# Reading a nanobody interface through its mutants

The target is a nucleotidyltransferase domain-containing protein from Eggerthellaceae.

Target sequence: MQGNRFQGKGAAMTNADDIGKALAEIAPRYGIAKAFLFGSYARGEQTESSDIDLVIDLERPLGFKRSELYEALESRLGHKVDLVFGAGQLYAPVRERFDVDKVVVYAT

Starting nanobody, numbered sequentially like the target: QVQLQESGGGLVQAGGSLRLSCAASGGTFRLKIMGWFRQAPGKEREFVAASLKSFDLTYYADSVRGRFTISRDNAKNTVYLEMNSLKPEDTAVYYCAASSLYVNPIGSPGNFDFWGQGTQVTVSS

Predicted starting complex, target first:
Amino acid sequence: MQGNRFQGKGAAMTNADDIGKALAEIAPRYGIAKAFLFGSYARGEQTESSDIDLVIDLERPLGFKRSELYEALESRLGHKVDLVFGAGQLYAPVRERFDVDKVVVYAT
Amino acid sequence: QVQLQESGGGLVQAGGSLRLSCAASGGTFRLKIMGWFRQAPGKEREFVAASLKSFDLTYYADSVRGRFTISRDNAKNTVYLEMNSLKPEDTAVYYCAASSLYVNPIGSPGNFDFWGQGTQVTVSS
């Protein structure tokens, strides 16, 4: 399907597809039903120092595994991740902006 | 542990300008909101401005809108407050504040987990 990206001679910045691949490997172990990218990575404005911003919908509670999830994602992606567990934790005007900008990067 | 360090306060004549800085350091916290409150003698601490990390959203108290500008340098974990057209009523101790959650930034100091020590801004008539 993606056909016109032939510029791939230089190292590409981490993008939404890379994040989706990492989540496909990691998310099942943590009971993640969906993950949504937002922030600079969703807008294509990320830099090498940008955090990867995700909203995570869980089908079951993480318990003590929150730190483990951060570490797994950060190790696999090479960038800090910043997690929000459920869009309901976003103050309403922020949630409105999230709903406009969000990119689905994982769903069961 | 997160530490917030303000700088840039001072004495300025009415109509003048100052730029405040607040650098965040320490800990593993992921700060989502950084902003400014102020407290004049005998008054309650009041909201001034806030910047949200990931959404390019800013908020201002009505009393400063159009005169103050908040901006953020995420690489330095620093927020700035550019204060223009200063008035004597802007005289206060200015506090940097931060939250690790995307909460309502307006009007409630209780929504912020981390605070600086404050920097004095004095506007003479």

All structures and binding outcomes here are computer predictions, not laboratory measurements.

## 1. S54T and F55Y

The S54T and F55Y pair is predicted to stabilize the complex. In the binder's CDR2, T54 keeps serine's contact with target F38 and hydrogen bond to target D53. Y55, like phenylalanine, lies against target F38, V94 and R97, but trades a backbone hydrogen bond to R97 for hydrogen bonds to D101 and the F98 backbone. Its added hydroxyl plausibly explains the gain, though neither substitution is tested alone. This mutant becomes the baseline.

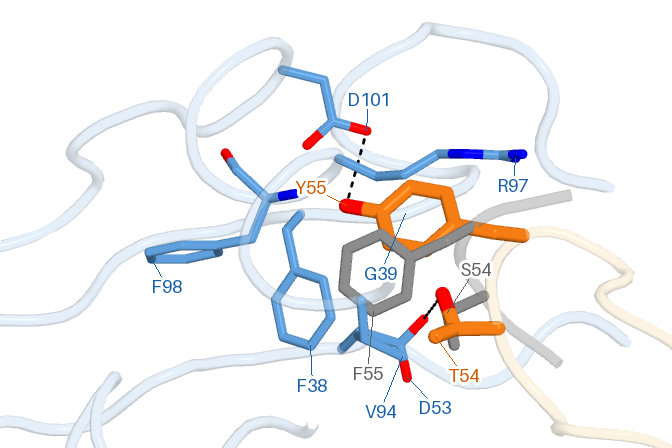
F55Y and S54T near target F38, D53, F98 and D101, with old side chains gray, new ones orange and target residues blue. Throughout, dashed lines are the polar contacts of just the one model drawn; the description keeps to bonds found in a majority of the models.

## 2. L57F, L101V and Y102S

Within the binder, L57F, L101V and Y102S sharply decrease predicted affinity, and no reliable complex emerges. Binder L57 only grazes the target and L101 makes no lasting contact. CDR3's Y102, however, rests on target V84 and L90 and pairs backbones with Y91. Serine is probably too small to cover that hydrophobic patch. The baseline stays.

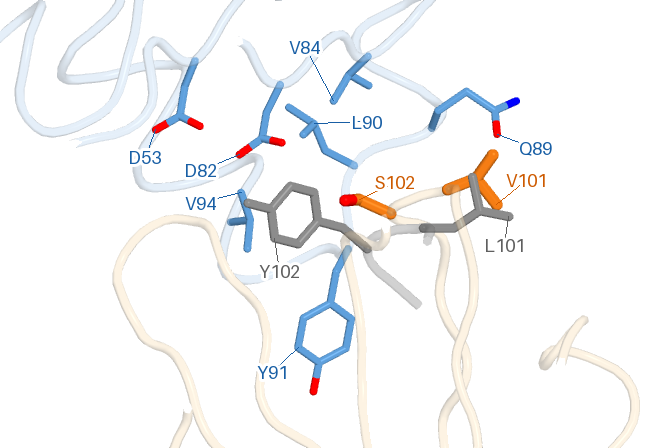
Y102S and L101V near target V84, L90 and Y91.

## 3. K53R and Y55F

Predicted binding under K53R and Y55F is severely impaired, leaving the binder's placement uncertain. In the baseline, binder K53 forms salt bridges with target D51 and D82. Arginine keeps the charge, but its broader tip may fit poorly, while Y55F removes the hydroxyl near target D101. Either could be responsible, and neither is kept.

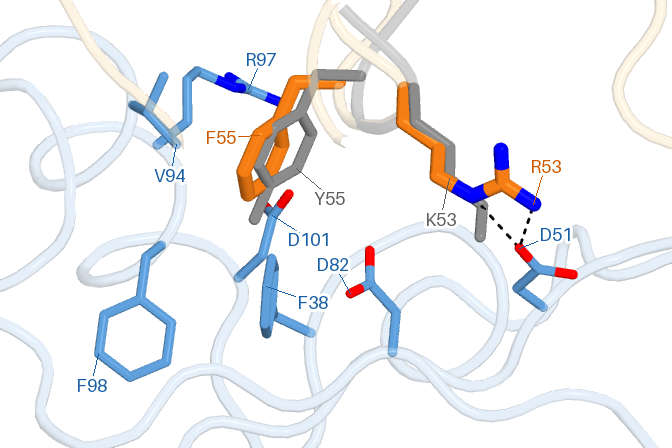
Y55F and K53R near target D51, D82, F98 and D101.

## 4. Y55F, Y102L and P105Y

Bearing Y55F, Y102L and P105Y, the binder is expected to bind much less strongly, and it finds no dependable position. Besides losing the Y55 hydroxyl, it gives up the ring on target V84 and L90 and the proline against target Y91. Disturbing CDR2 and CDR3 together may be too much, so the baseline stands.

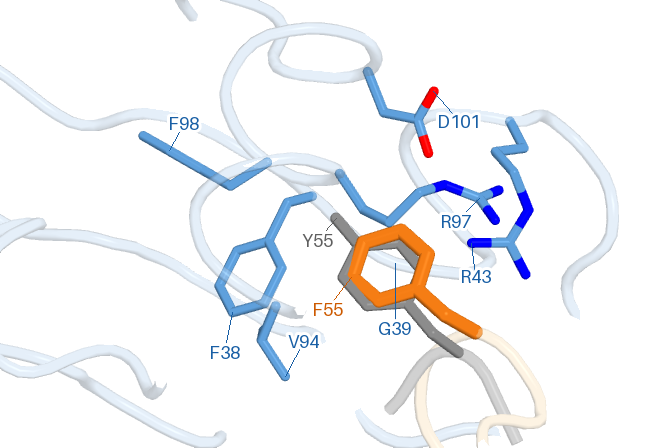
Y55F near target F38, R97, F98 and D101.

## 5. T28S, F29Y and L101Q

The computed verdict on T28S, F29Y and L101Q is improved binding. Binder positions 28 and 29, in CDR1, make no stable target contact before or after, and Q101 in CDR3 merely brushes target Q89. The contacts do not explain the gain, but all three substitutions join the baseline.

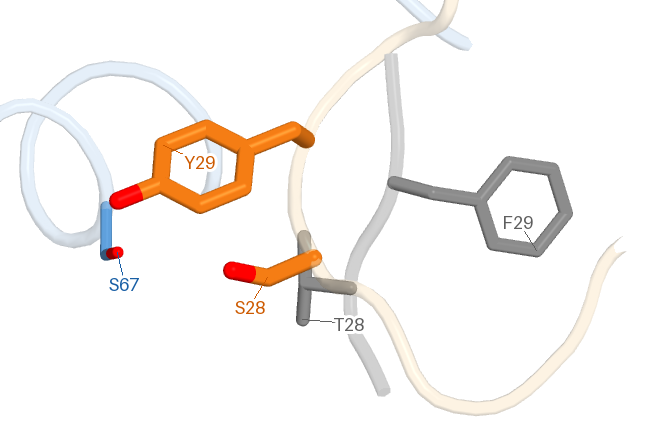
F29Y and T28S near target S67.

## 6. S28G and Y102M

S28G with Y102M is likely a major setback, with no trustworthy model of the complex. Binder S28 has no contact to lose, though glycine could loosen CDR1. Methionine at 102 is hydrophobic but flexible, and may not reproduce tyrosine's flat fit on target V84 and L90. Both are dropped.

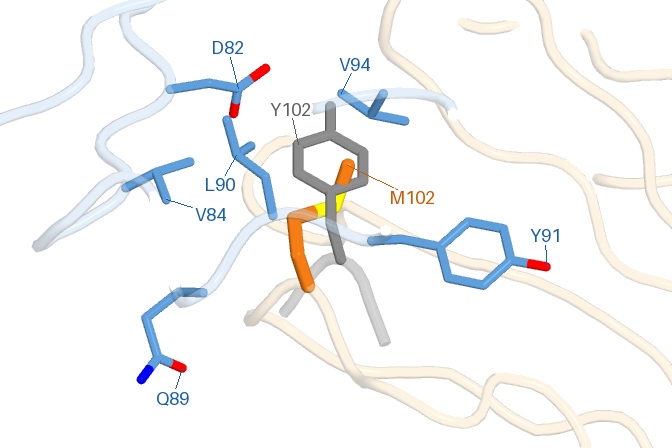
Y102M near target V84, L90 and Y91.

## 7. R30F, K32Y and T54W

Together, R30F, K32Y and T54W are predicted to destabilize the complex greatly. Binder R30 and K32 lose their salt bridges to target E74 and D82 and their hydrogen bonds to the V81 and L83 backbones. Instead, F30 lies against target D82 and Y32 bonds to the Y91 backbone.

Binder W54 fits against target F38, D53 and V94, but Y55 loses its bond to target F98, and binder Y102 leaves target V84. The new aromatic contacts apparently cannot repay these losses, and the baseline holds.

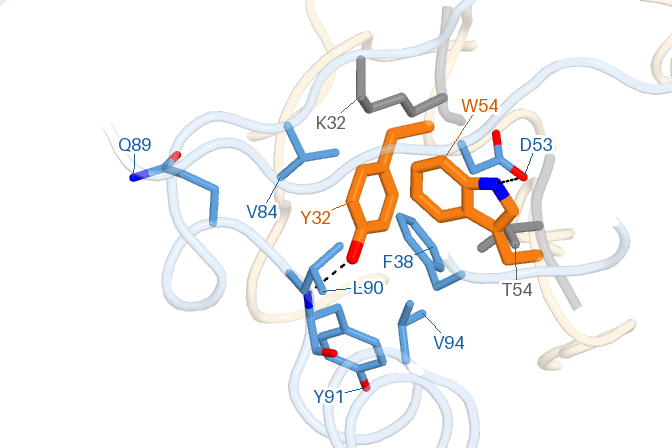
T54W and K32Y near target F38, D53, Y91 and V94.

## 8. T54G and Y55R

In the binder, T54G and Y55R lower modelled affinity steeply, and the bound arrangement is unresolved. Glycine removes a side chain that lightly touches target F38, D53 and V94. Arginine at 55 could in principle pair with target D101, but it sacrifices the ring and brings positive charge near target R97. Neither carries forward.

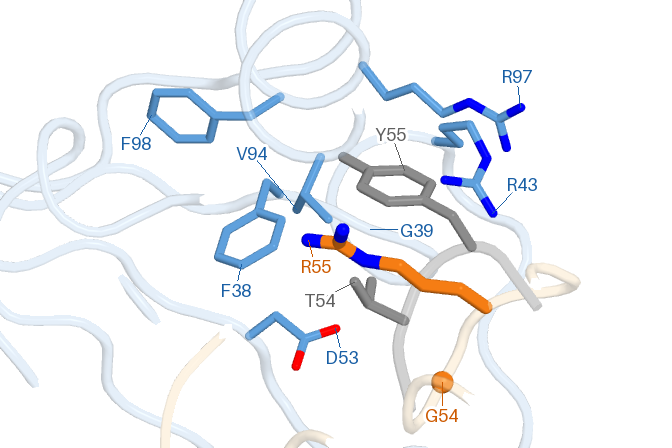
Y55R and T54G, with the mutant laid onto the baseline's pose, near target F38, D53, V94 and R97.

## 9. L52I and L57A

Binding under L52I and L57A is computed to be far weaker, with no convincing placement. Binder L52 skims target Y91 and V94, while L57 now leans on target R97. Alanine would shorten that reach, and isoleucine's branching might distort CDR2, but such modest contacts do not fully explain the drop. The baseline keeps both leucines.

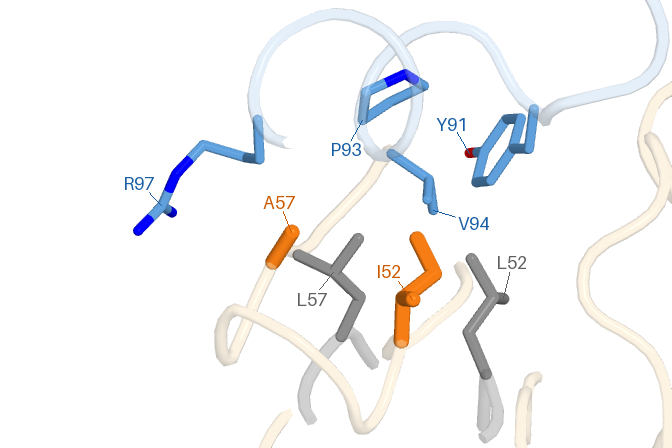
L52I and L57A near target Y91, V94 and R97.

## 10. K32T, L52F and Y55F

With K32T, L52F and Y55F, the binder is predicted to hold the target much less tightly. Binder T32 loses lysine's salt bridge to target D82 and bond to the L83 backbone. F55 stays in place but no longer hydrogen-bonds to target D101 or F98.

Meanwhile, binder F52 settles against target Y91 and V94, and binder L57 and Y102 gain hydrophobic contacts. Extra packing again seems a poor exchange for specific polar interactions, and the mutant is set aside.

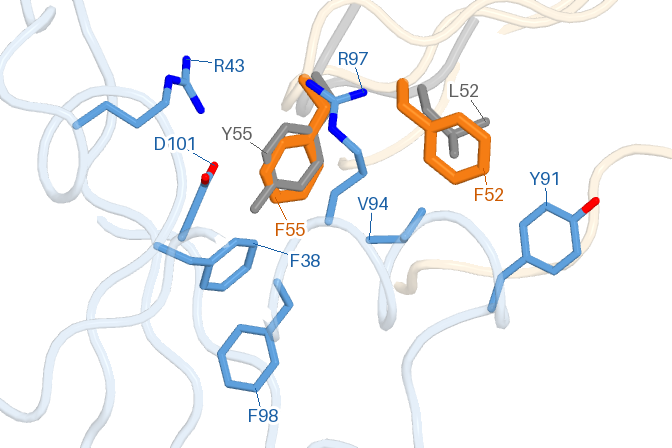
Y55F and L52F near target Y91, V94, F98 and D101.

## 11. Y55T, L57W and V103I

For Y55T, L57W and V103I, the modelled verdict is much worse binding, without a credible complex. Threonine at binder 55 has a hydroxyl but is probably too short to span target F38 and D101. Tryptophan at 57 may crowd target R97, while binder V103 only grazes target Y91. The baseline is unchanged.

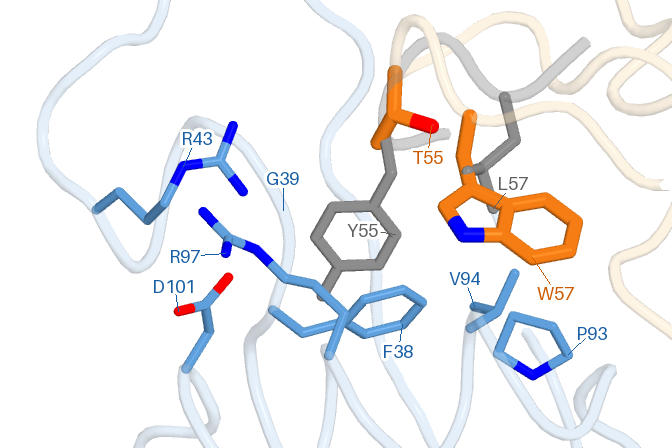
Y55T and L57W near target F38, V94, R97 and D101.

## 12. Y55F, L57S and Q101L

The combination of Y55F, L57S and Q101L is likely a large step backward, and its docking is uncertain. An earlier baseline tolerates leucine at binder 101, so suspicion falls more on CDR2, which loses both the Y55 hydroxyl and the leucine against target R97. None is retained.

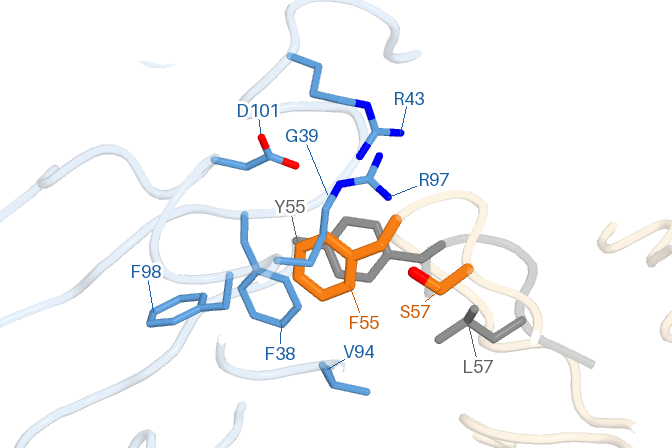
Y55F and L57S near target R97, F98 and D101.

## 13. S28D and N104V

S28D plus N104V is expected to destabilize the complex badly, leaving no well-defined binding mode. Binder S28 makes no persistent contact, whereas N104 rests against target Y91. Asparagine's flat amide may suit that ring, or the shape of CDR3, better than valine does, though the new charge at 28 could also matter. The baseline remains.

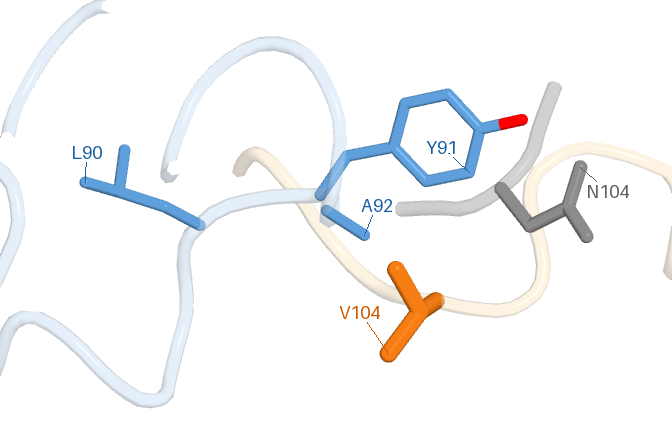
N104V near target L90, Y91 and A92.

## 14. K32M and N104L

Within the binder, K32M and N104L greatly reduce predicted affinity, and the complex cannot be modelled reliably. Methionine resembles lysine in shape but lacks the charged amine that suits target D82 and the L83 backbone. Leucine also replaces the amide against target Y91. Both polar groups may matter, and the baseline retains them.

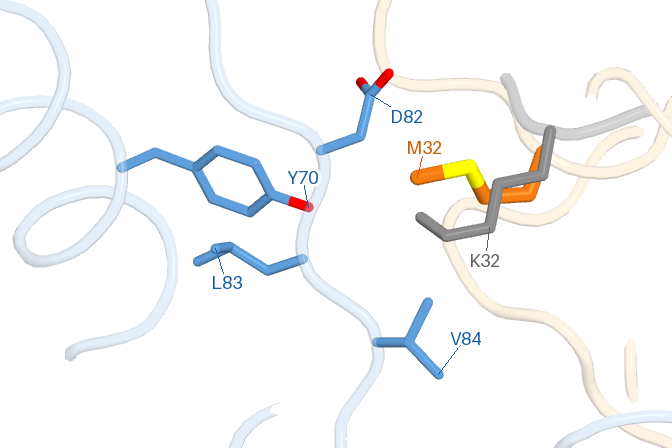
K32M near target D82, L83 and V84.

## 15. T54I and I106G

Predicted binding under T54I and I106G is improved. Where binder T54 makes only glancing contact, isoleucine sits firmly against target F38, D53 and V94, probably filling the space better. Binder position 106 has no consistent contact either way, although glycine might help by relaxing CDR3. The two share the credit and enter the baseline.

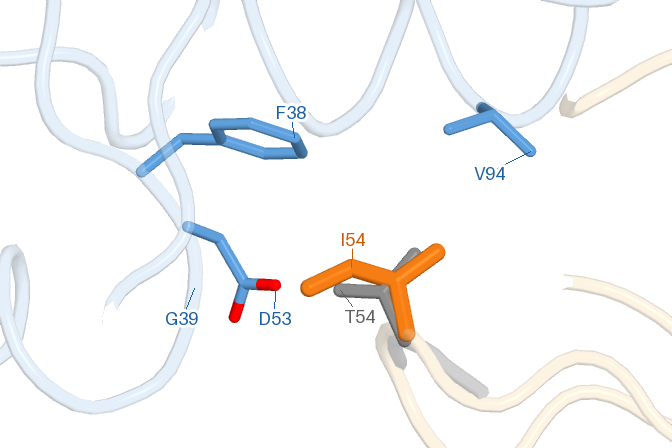
T54I near target F38, G39, D53 and V94.

## 16. Y29A and R30F

Carrying Y29A and R30F, the binder is computed to bind far less strongly. In the current baseline, binder Y29 rests on target K80, a contact alanine loses. F30 touches target Y70 just as arginine does, but binder I54 slips off target V94. Lost packing may contribute, though these small shifts hardly account for so large a fall. Both substitutions are discarded.

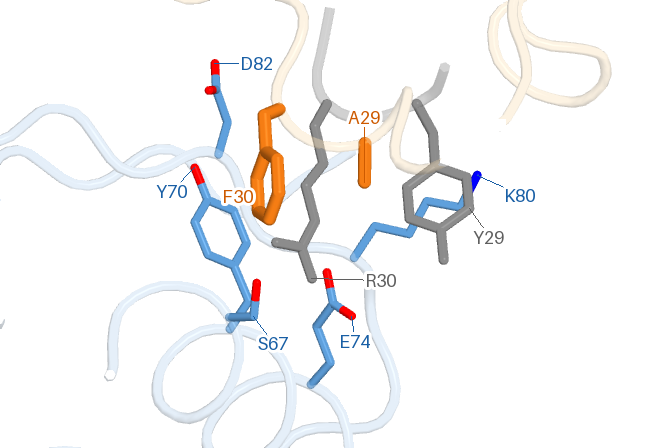
R30F and Y29A near target Y70, E74 and K80.

## What this target wants from a binder

The best design is mutant 15, predicted to bind far better than the start, with a confidently modelled interface. It carries T28S, F29Y, S54I, F55Y, L101Q and I106G.

Its sequence: QVQLQESGGGLVQAGGSLRLSCAASGGSYRLKIMGWFRQAPGKEREFVAASLKIYDLTYYADSVRGRFTISRDNAKNTVYLEMNSLKPEDTAVYYCAASSQYVNPGGSPGNFDFWGQGTQVTVSS

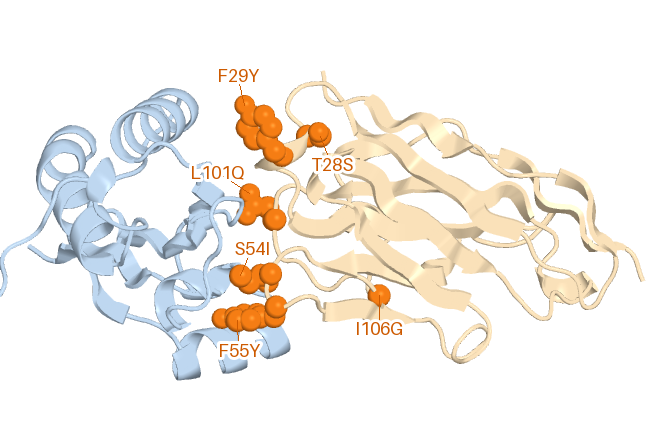
The whole final complex, with the target pale blue, the binder pale orange and side chains that differ from the start as orange spheres.

Since every mutant combines substitutions, these preferences are inferences. In CDR2, the predictions favor tyrosine at 55, with its ring against target F38, V94 and R97 and hydrogen bonds to D101 and the F98 backbone. Beside it, they favor a medium hydrophobic side chain such as isoleucine at 54, and lysine at 53 for target D51 and D82.

In CDR3, they favor Y102 on target V84 and L90, pairing backbones with target Y91, while binder N104, P105 and CDR2's Y59 also rest against Y91. In CDR1, they favor K32 bonding to the target's L83 backbone, with binder Y29 on target K80 and R30 on target Y70.

The predictions argue against trading the binder's charged or hydrogen-bonding groups for hydrophobic bulk, and against removing its ring at 55 or 102. Even conservative-looking changes to binder L52 and L57 appear only in much weaker designs, so those leucines are safest left alone.